Minibinder variants against an Enterococcus BRCT domain-containing protein

The target is a BRCT domain-containing protein from Enterococcus, and the sequence used here may cover just one domain of it.

Target sequence: MNQKYLVFTGTLSTMTRKQAQALVVALGGESQTSVTKQTTHLVIGASRPTLFDESHSFKYQMVEKMKNDGQTIQCIDERAFLEGAITELQRRVRNL

The starting design is a helical minibinder of 91 residues: NMIGKLAEKYLKKVFKYLKEVMKKVKSDDIKVLAKLGKLMTKSSKLLSKVEDLRDEYPESFSKKLNDAFNEAVSLFVDTSAAYKKKIKELQ

Computed backbone of the complex, before any changes:
């Protein structure tokens, strides 16, 4: 995950926010608390049924604004996040 | 509850910072405008922390607390637009 700067919003089904953030760091990426000009990925977990959709996420609104200003940010779901982590682990195994 | 009180504390700071930005945003003093930029960044970080708390502990967010968060986000959007307009005018 080198050169990836990830921000999380919503709830992941497979792990806690803290576990996901630790996984990013372990795989050579950076976990950010807020969206910045360096942010490369927004990981969107499932919203809770009563309180969330993407229209109410502050981080999602900030990402959309930065994309409109020309910043390249990928919005990815939990599956894509986990597949990226698997890809990095496979790379490390190949380089043992 | 501790999570709700922490979120309230963060939101009070956001409202304070955004009020100061709106009060001073028409200044032509570059040092004042630089300080306002820092307040906008602090506000964004605090709002992100409140969102993280809501995501992890939704049961700690009463309707009143959720309404305050949405109000703070709305004020941030308006304040950010005013700040950006001022900075653009100086370029």
């Amino acid at each position: 995950m080198n050169q990836k700067y990830l921000v999380f919003t919503g709830t992941l089904s497979t792990m806690t926010r803290k576990q996901a953030q630790a996984l990013v760091v372990a795989l050579g990426g950076e976990s950010q608390t807020s969206v910045t000009k360096q942010t490369t990925h927004l990981v969107i977990g499932a919203s809770r049924p009563t309180l969330f959709d993407e229209s109410h996420s502050f981080k999602y609104q900030m990402v959309e604004k930065m994309k409109n200003d020309g910043q390249t940010i990928q919005c990815i779901d939990e599956r894509a996040f986990l597949e990226g982590a698997i890809t990095e682990l496979q790379r490390r195994v190949r380089n043992l | 509850n501790m999570i709700g009180k922490l979120a309230e504390k963060y939101l009070k700071k956001v409202f304070k910072y955004l009020k100061e930005v709106m009060k001073k945003v028409k200044s032509d003093d570059i040092k004042v405008l630089a300080k306002l930029g820092k307040l906008m960044t602090k506000s964004s970080k605090l709002l992100s922390k409140v969102e993280d708390l809501r995501d992890e502990y939704p049961e700690s967010f009463s309707k009143k607390l959720n309404d305050a968060f949405n109000e703070a986000v709305s004020l941030f959007v308006d304040t950010s637009a005013a700040y950006k307009k001022k900075i653009k005018e100086l370029q």

The target's site combines helical residues (R17, H56, F58, K59, Q61, M62, K65, D69), strand residues (F8, T9) and loop residues (G10, T11, T33, S34, V35, R48, S57). The binder faces it mainly with helices 2 and 3. All structures here are computed, and each effect on binding is a call made from those models, with nothing measured. Every swap is in the binder, and each variant is built on the baseline, the best design up to that point.

Variant 1. Versus the baseline, F76W is predicted to bind far worse. In helix 3, F76 rests against the target's F58 and M62, a nonpolar patch well suited to a phenyl ring. With tryptophan there, the model finds no reliable placement for the binder. The larger indole probably does not fit the available space.

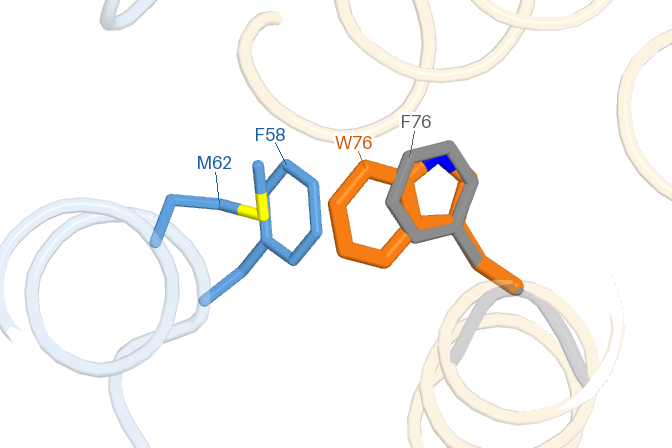
F76W overlaid on the baseline's pose beside target F58 and M62, with the old side chain in gray, the new one in orange and target residues in blue. Dashes in these pictures mark polar contacts in a single prediction; the text counts only contacts that most of the models share.

Variant 2. For G4A+S80L, predicted affinity is higher than the baseline's. Neither position 4 in helix 1 nor position 80 in helix 3 holds a consistent contact with the target, before or after, so contacts do not explain the gain. Alanine and leucine both favor helices more than the residues they replace, which might steady the fold. Both swaps enter the baseline.

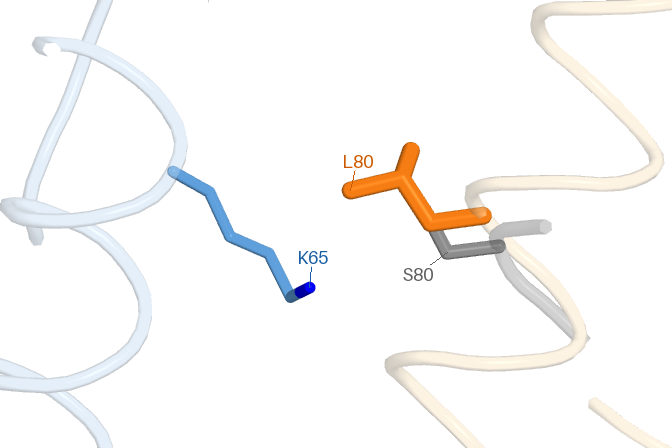
S80L shown with target K65.

Variant 3. Against the baseline, E51R+R54W+N70D computes as strongly negative for binding. E51, in helix 2, hydrogen-bonds to the target's T9 and S57 and to the backbone of F58 and K59, while lying against S57 and F58. Nearby, binder R54 touches target F52, and N70 in helix 3 has no regular partner. The variant has no dependable bound structure. Arginine cannot accept hydrogen bonds as a carboxylate does, making E51R the likeliest cause, though the swaps are not separated.

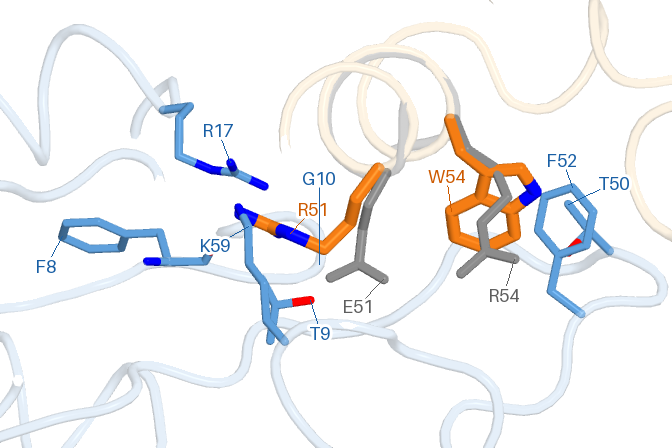
E51R and R54W overlaid on the baseline's pose, among target residues including T9, R17, F52 and K59.

Variant 4. The D55N+E56S variant's predicted grip on the target is much looser than before. D55, in helix 2, sits against target G10, hydrogen-bonds to its backbone and forms a salt bridge with R17. Its neighbor E56 makes no lasting contact. After the swaps, the binder's position is uncertain. Asparagine keeps the size of aspartate but lacks its charge, so losing the pairing with R17 is a plausible explanation, although E56S may contribute.

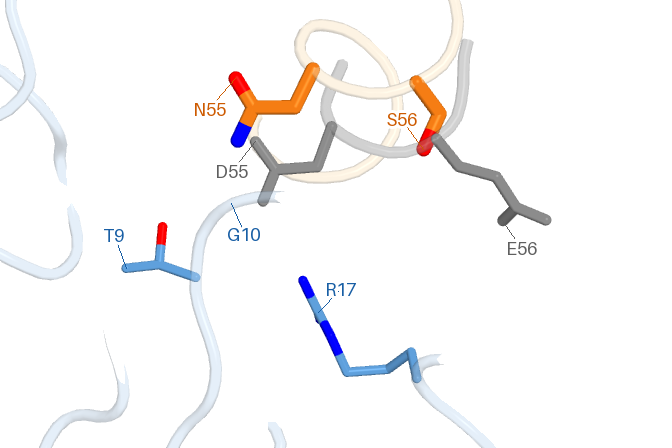
D55N and E56S beside target T9, G10 and R17.

Variant 5. E51Y+D55H+K84V may well bind far less tightly than the baseline, going by the prediction. It removes the hydrogen-bonding carboxylate at 51, the acid facing target R17, and the salt bridge from K84 in helix 3 to target D69. No convincing complex emerges. Rings are probably poor substitutes for acids in these polar spots, but the loss cannot be divided among the swaps.

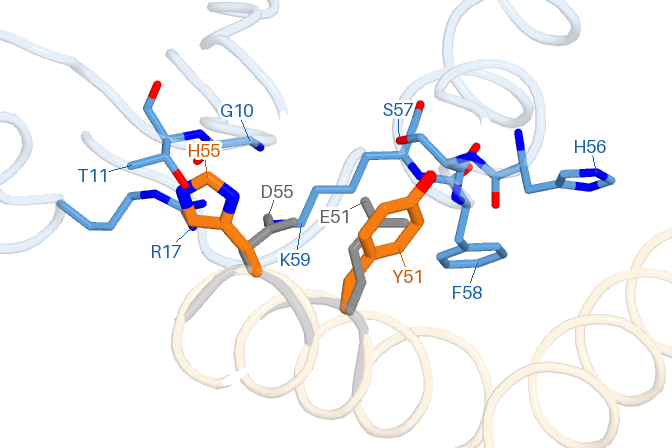
E51Y and D55H overlaid on the baseline's pose, near target residues including G10, R17, S57, F58 and K59.

Variant 6. Versus the baseline, S44L+L47F+F76Y is expected to bind far worse. In helix 2, S44 only grazes target F58, whereas L44 lies against both F58 and M62. F47 keeps the contact of L47 with F58, and Y76 keeps those of F76 with F58 and M62. Elsewhere, binder L80 picks up target K65 as V77 lets go of it. These contacts do not account for the drop. Enlarging three side chains around one phenyl ring may crowd it, or the tyrosine hydroxyl may be poorly accommodated.

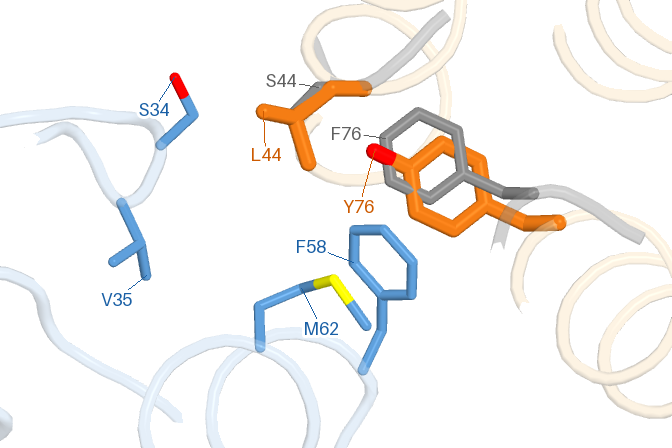
F76Y and S44L with target S34, V35, F58 and M62.

Variant 7. For L47V+E51V+E59Q, computed affinity is far lower than the baseline's. Valine shortens the side chain at 47 that reaches target F58, and at 51 it offers no side-chain hydrogen bonds. E59, in a binder loop, only brushes target R48 to begin with. The model cannot settle on a binding mode. Losing the polar network of E51 is again the leading suspect, without being isolated.

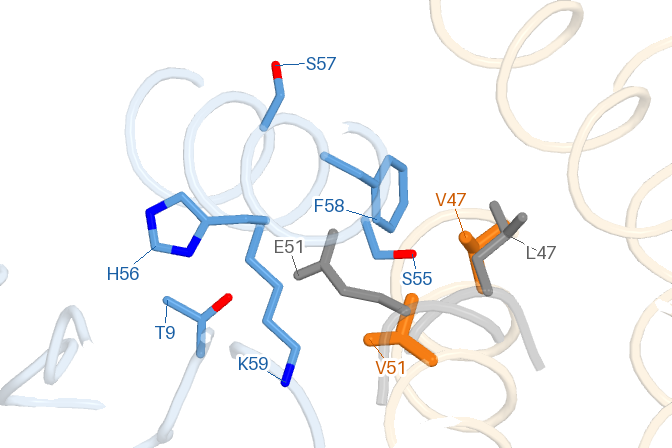
E51V and L47V near target residues including T9, S57, F58 and K59.

Variant 8. Against the baseline, E51D computes as strongly negative for binding. D51 still touches the target's S57 and F58 and still hydrogen-bonds to the backbone of F58 and K59, but the bonds to T9 and S57 disappear. The charge is unchanged and the side chain is just one methylene shorter. This single swap suggests that the site needs the reach of glutamate to engage all its partners at once.

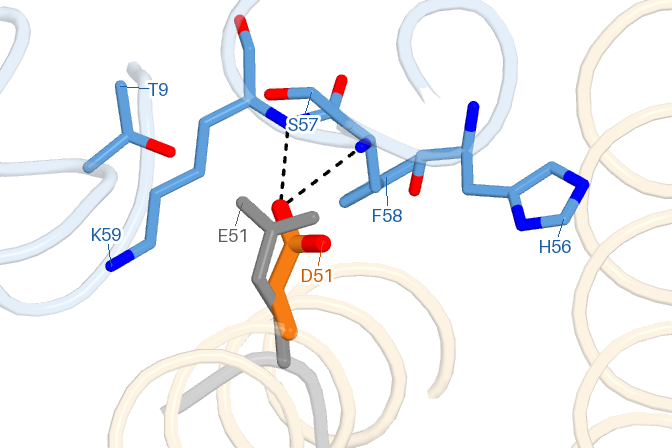
E51D with target T9, H56, S57, F58 and K59.

Variant 9. The L47I variant's modelled grip is about as tight as before. Isoleucine meets target F58 just as leucine does, and binder S48 and K49 gain contacts with target T33 to no evident benefit. Position 47 seems to tolerate different branching in an aliphatic side chain of the same size. The baseline keeps L47.

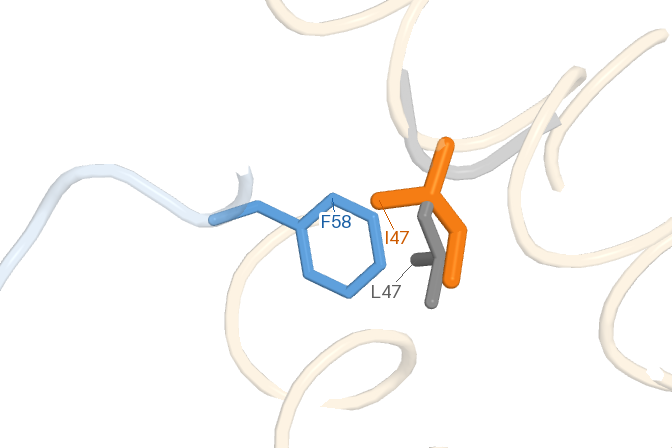
L47I next to target F58.

Variant 10. Taken alone, S44I may well bind more tightly than the baseline, according to the model. Where serine scarcely reaches target F58, isoleucine nestles against both F58 and M62, probably burying more of this nonpolar patch. Leucine makes the same contacts in variant 6, which hints that the trouble there lies in the accompanying swaps or their combined bulk. S44I joins the baseline.

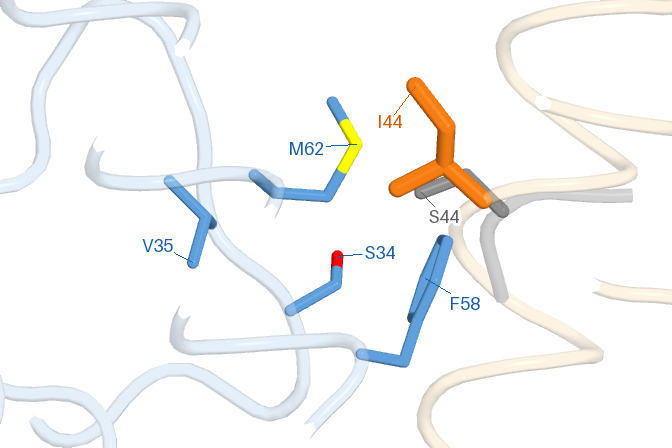
S44I with target S34, V35, F58 and M62.

Variant 11. Versus the baseline, I44F+E51N+R54K is predicted to bind far worse. A larger ring replaces the isoleucine on target F58 and M62, and a shorter, neutral amide replaces E51. R54 has no stable contact in this baseline. The resulting complex is too uncertain to assign contacts. Given the result with aspartate, E51N could be enough to explain the loss, so little is learned about F44 or K54.

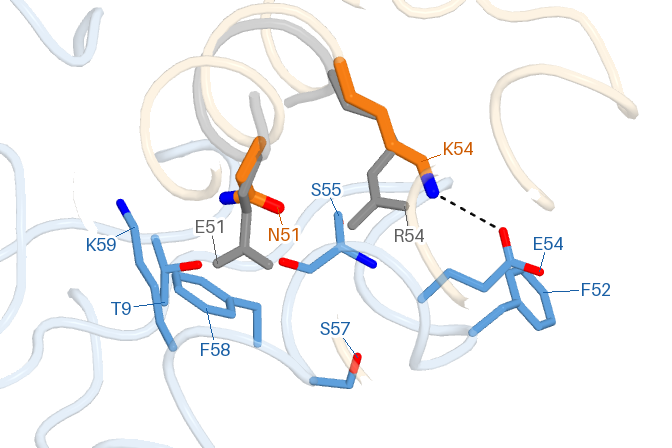
E51N and R54K among target residues including T9, F52, S57, F58 and K59.

Variant 12. For A81N, predicted affinity is similar to the baseline's. Neither alanine nor asparagine at this helix 3 position engages the target, so the new amide apparently has nothing to gain or disturb at the interface. A81 stays.

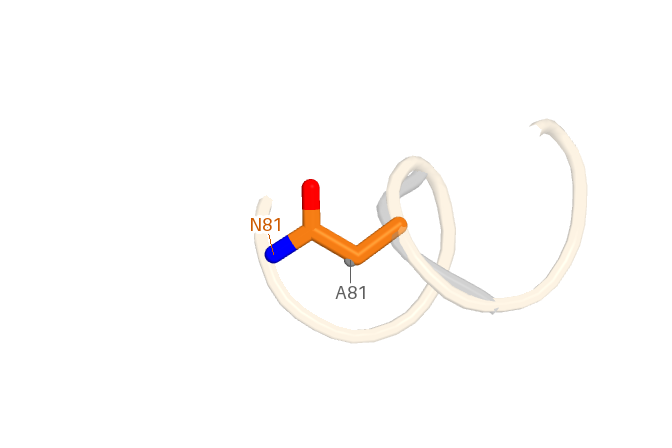
A81N, with no target residue close enough to be drawn.

Variant 13. Against the baseline, D52S+D55N+F69Y computes as strongly negative for binding. D52, in helix 2, forms salt bridges with the target's R17 and K59, and D55 also pairs with R17. Binder F69, in helix 3, only skims target F58. The variant yields no trustworthy docked structure. Neutralizing both acids that face R17 is a likely cause, consistent with variant 4, though neither variant tests D55N alone.

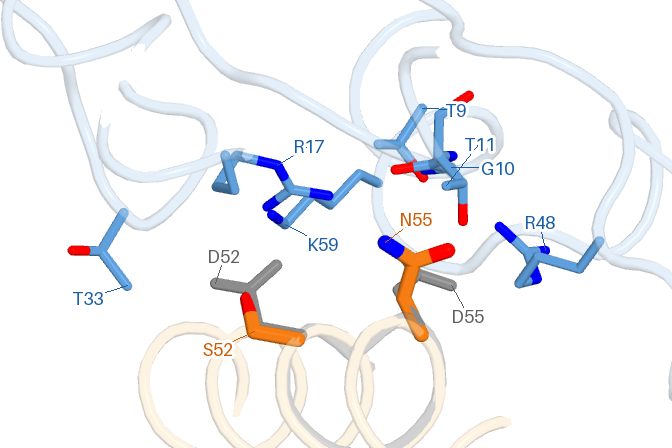
D55N and D52S overlaid on the baseline's pose, near target residues including G10, R17, R48 and K59.

Variant 14. The V77F+Y83F+K84D variant's predicted grip is tighter than before. All three swaps lie in helix 3. V77 touches target K65, while F77 spreads across F58, Q61 and M62. Position 83 stays clear of the target with either ring. At 84, the lysine's salt bridge to target D69 gives way to an aspartate's salt bridge to K65, at the price of sitting near the like charge of D69. Wider coverage of the nonpolar patch is an appealing explanation, but no swap can be credited individually. All three pass into the baseline.

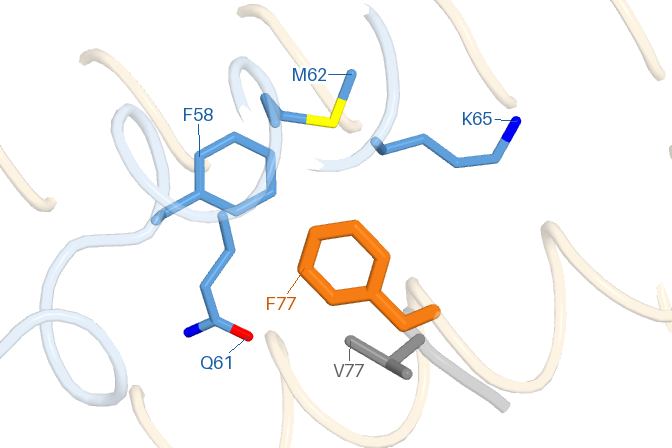
V77F with target F58, Q61, M62 and K65.

Variant 15. I44V+N70H may well bind as tightly as the baseline, by this calculation. Valine preserves the contacts of isoleucine with target F58 and M62, and H70 gives up only a faint touch of N70 on target H56. A smaller branched hydrophobe appears sufficient at 44. Neither swap is kept.

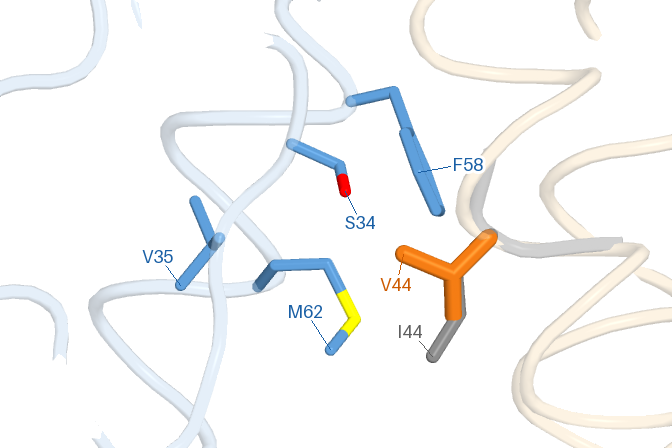
I44V with target S34, V35, F58 and M62.

Variant 16. Versus the baseline, L80S is expected to bind about equally well. In this baseline L80 leans on target K65. Serine hardly reaches it, but binder F77 now makes contact there and may compensate. Leucine therefore looks dispensable at this stage, although the changed surroundings leave open which swap helps in variant 2. L80 is retained.

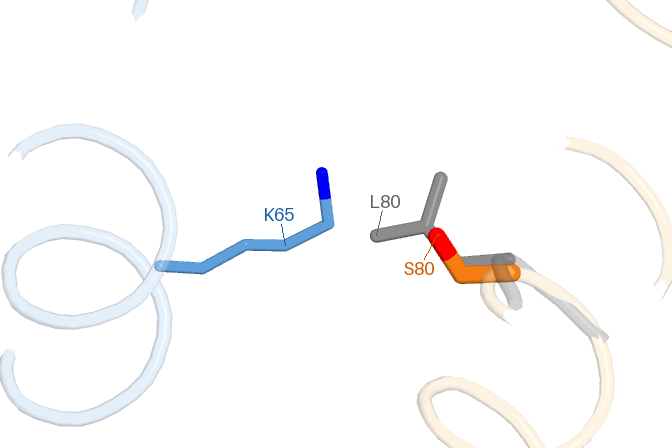
L80S beside target K65.

Variant 17. For K49D, computed affinity is similar to the baseline's. This helix 2 position has no persistent target contact as either lysine or aspartate. Extra negative charge seems to bring no benefit without a partner to pair with, and K49 stays.

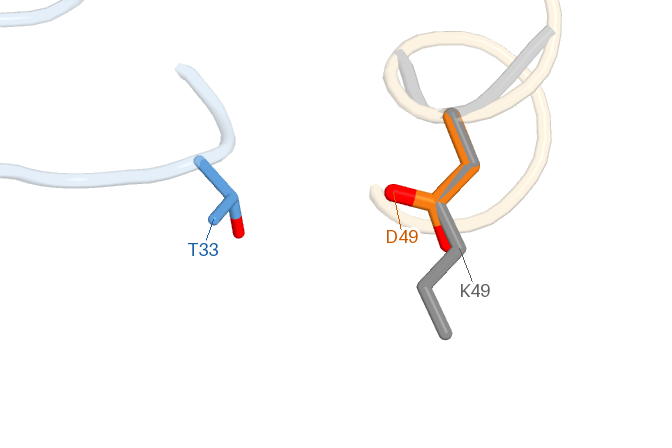
K49D near target T33.

The best design overall is variant 14, which carries G4A+S44I+V77F+S80L+Y83F+K84D relative to the start. It is predicted to bind far better than the starting design, and its interface is modelled with confidence.

Final sequence: NMIAKLAEKYLKKVFKYLKEVMKKVKSDDIKVLAKLGKLMTKSIKLLSKVEDLRDEYPESFSKKLNDAFNEAVSLFFDTLAAFDKKIKELQ

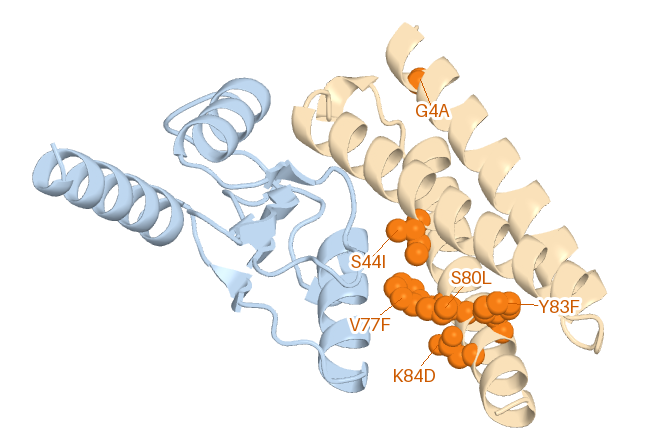
The whole final complex, with the target in pale blue, the binder in pale orange and side chains that differ from the start as orange spheres.

For this target, the predictions favor precisely placed acids beside a well-fitted hydrophobic cluster. Binder position 51 calls for glutamate, which reaches the target's T9, S57 and the backbone of F58 and K59. Every variant that replaces it is predicted to bind far worse, even with aspartate as the sole change. They also favor keeping D52 against target R17 and K59, and D55 against G10, R17 and, in the final model, R48, although that evidence comes from combined swaps.

Around the target's F58 and M62, the models prefer a branched hydrophobe such as isoleucine or valine at binder position 44, leucine or isoleucine at 47, and phenylalanine at 76, with V73 also contacting F58. F77 and D84, the latter paired with target K65, belong to a favorable combination, while positions 49, 80 and 81 tolerate the swaps tried. The changes to avoid, on these predictions, are shortening or replacing E51, neutralizing the acids facing R17, placing tryptophan at 76, and enlarging 44, 47 and 76 all at once.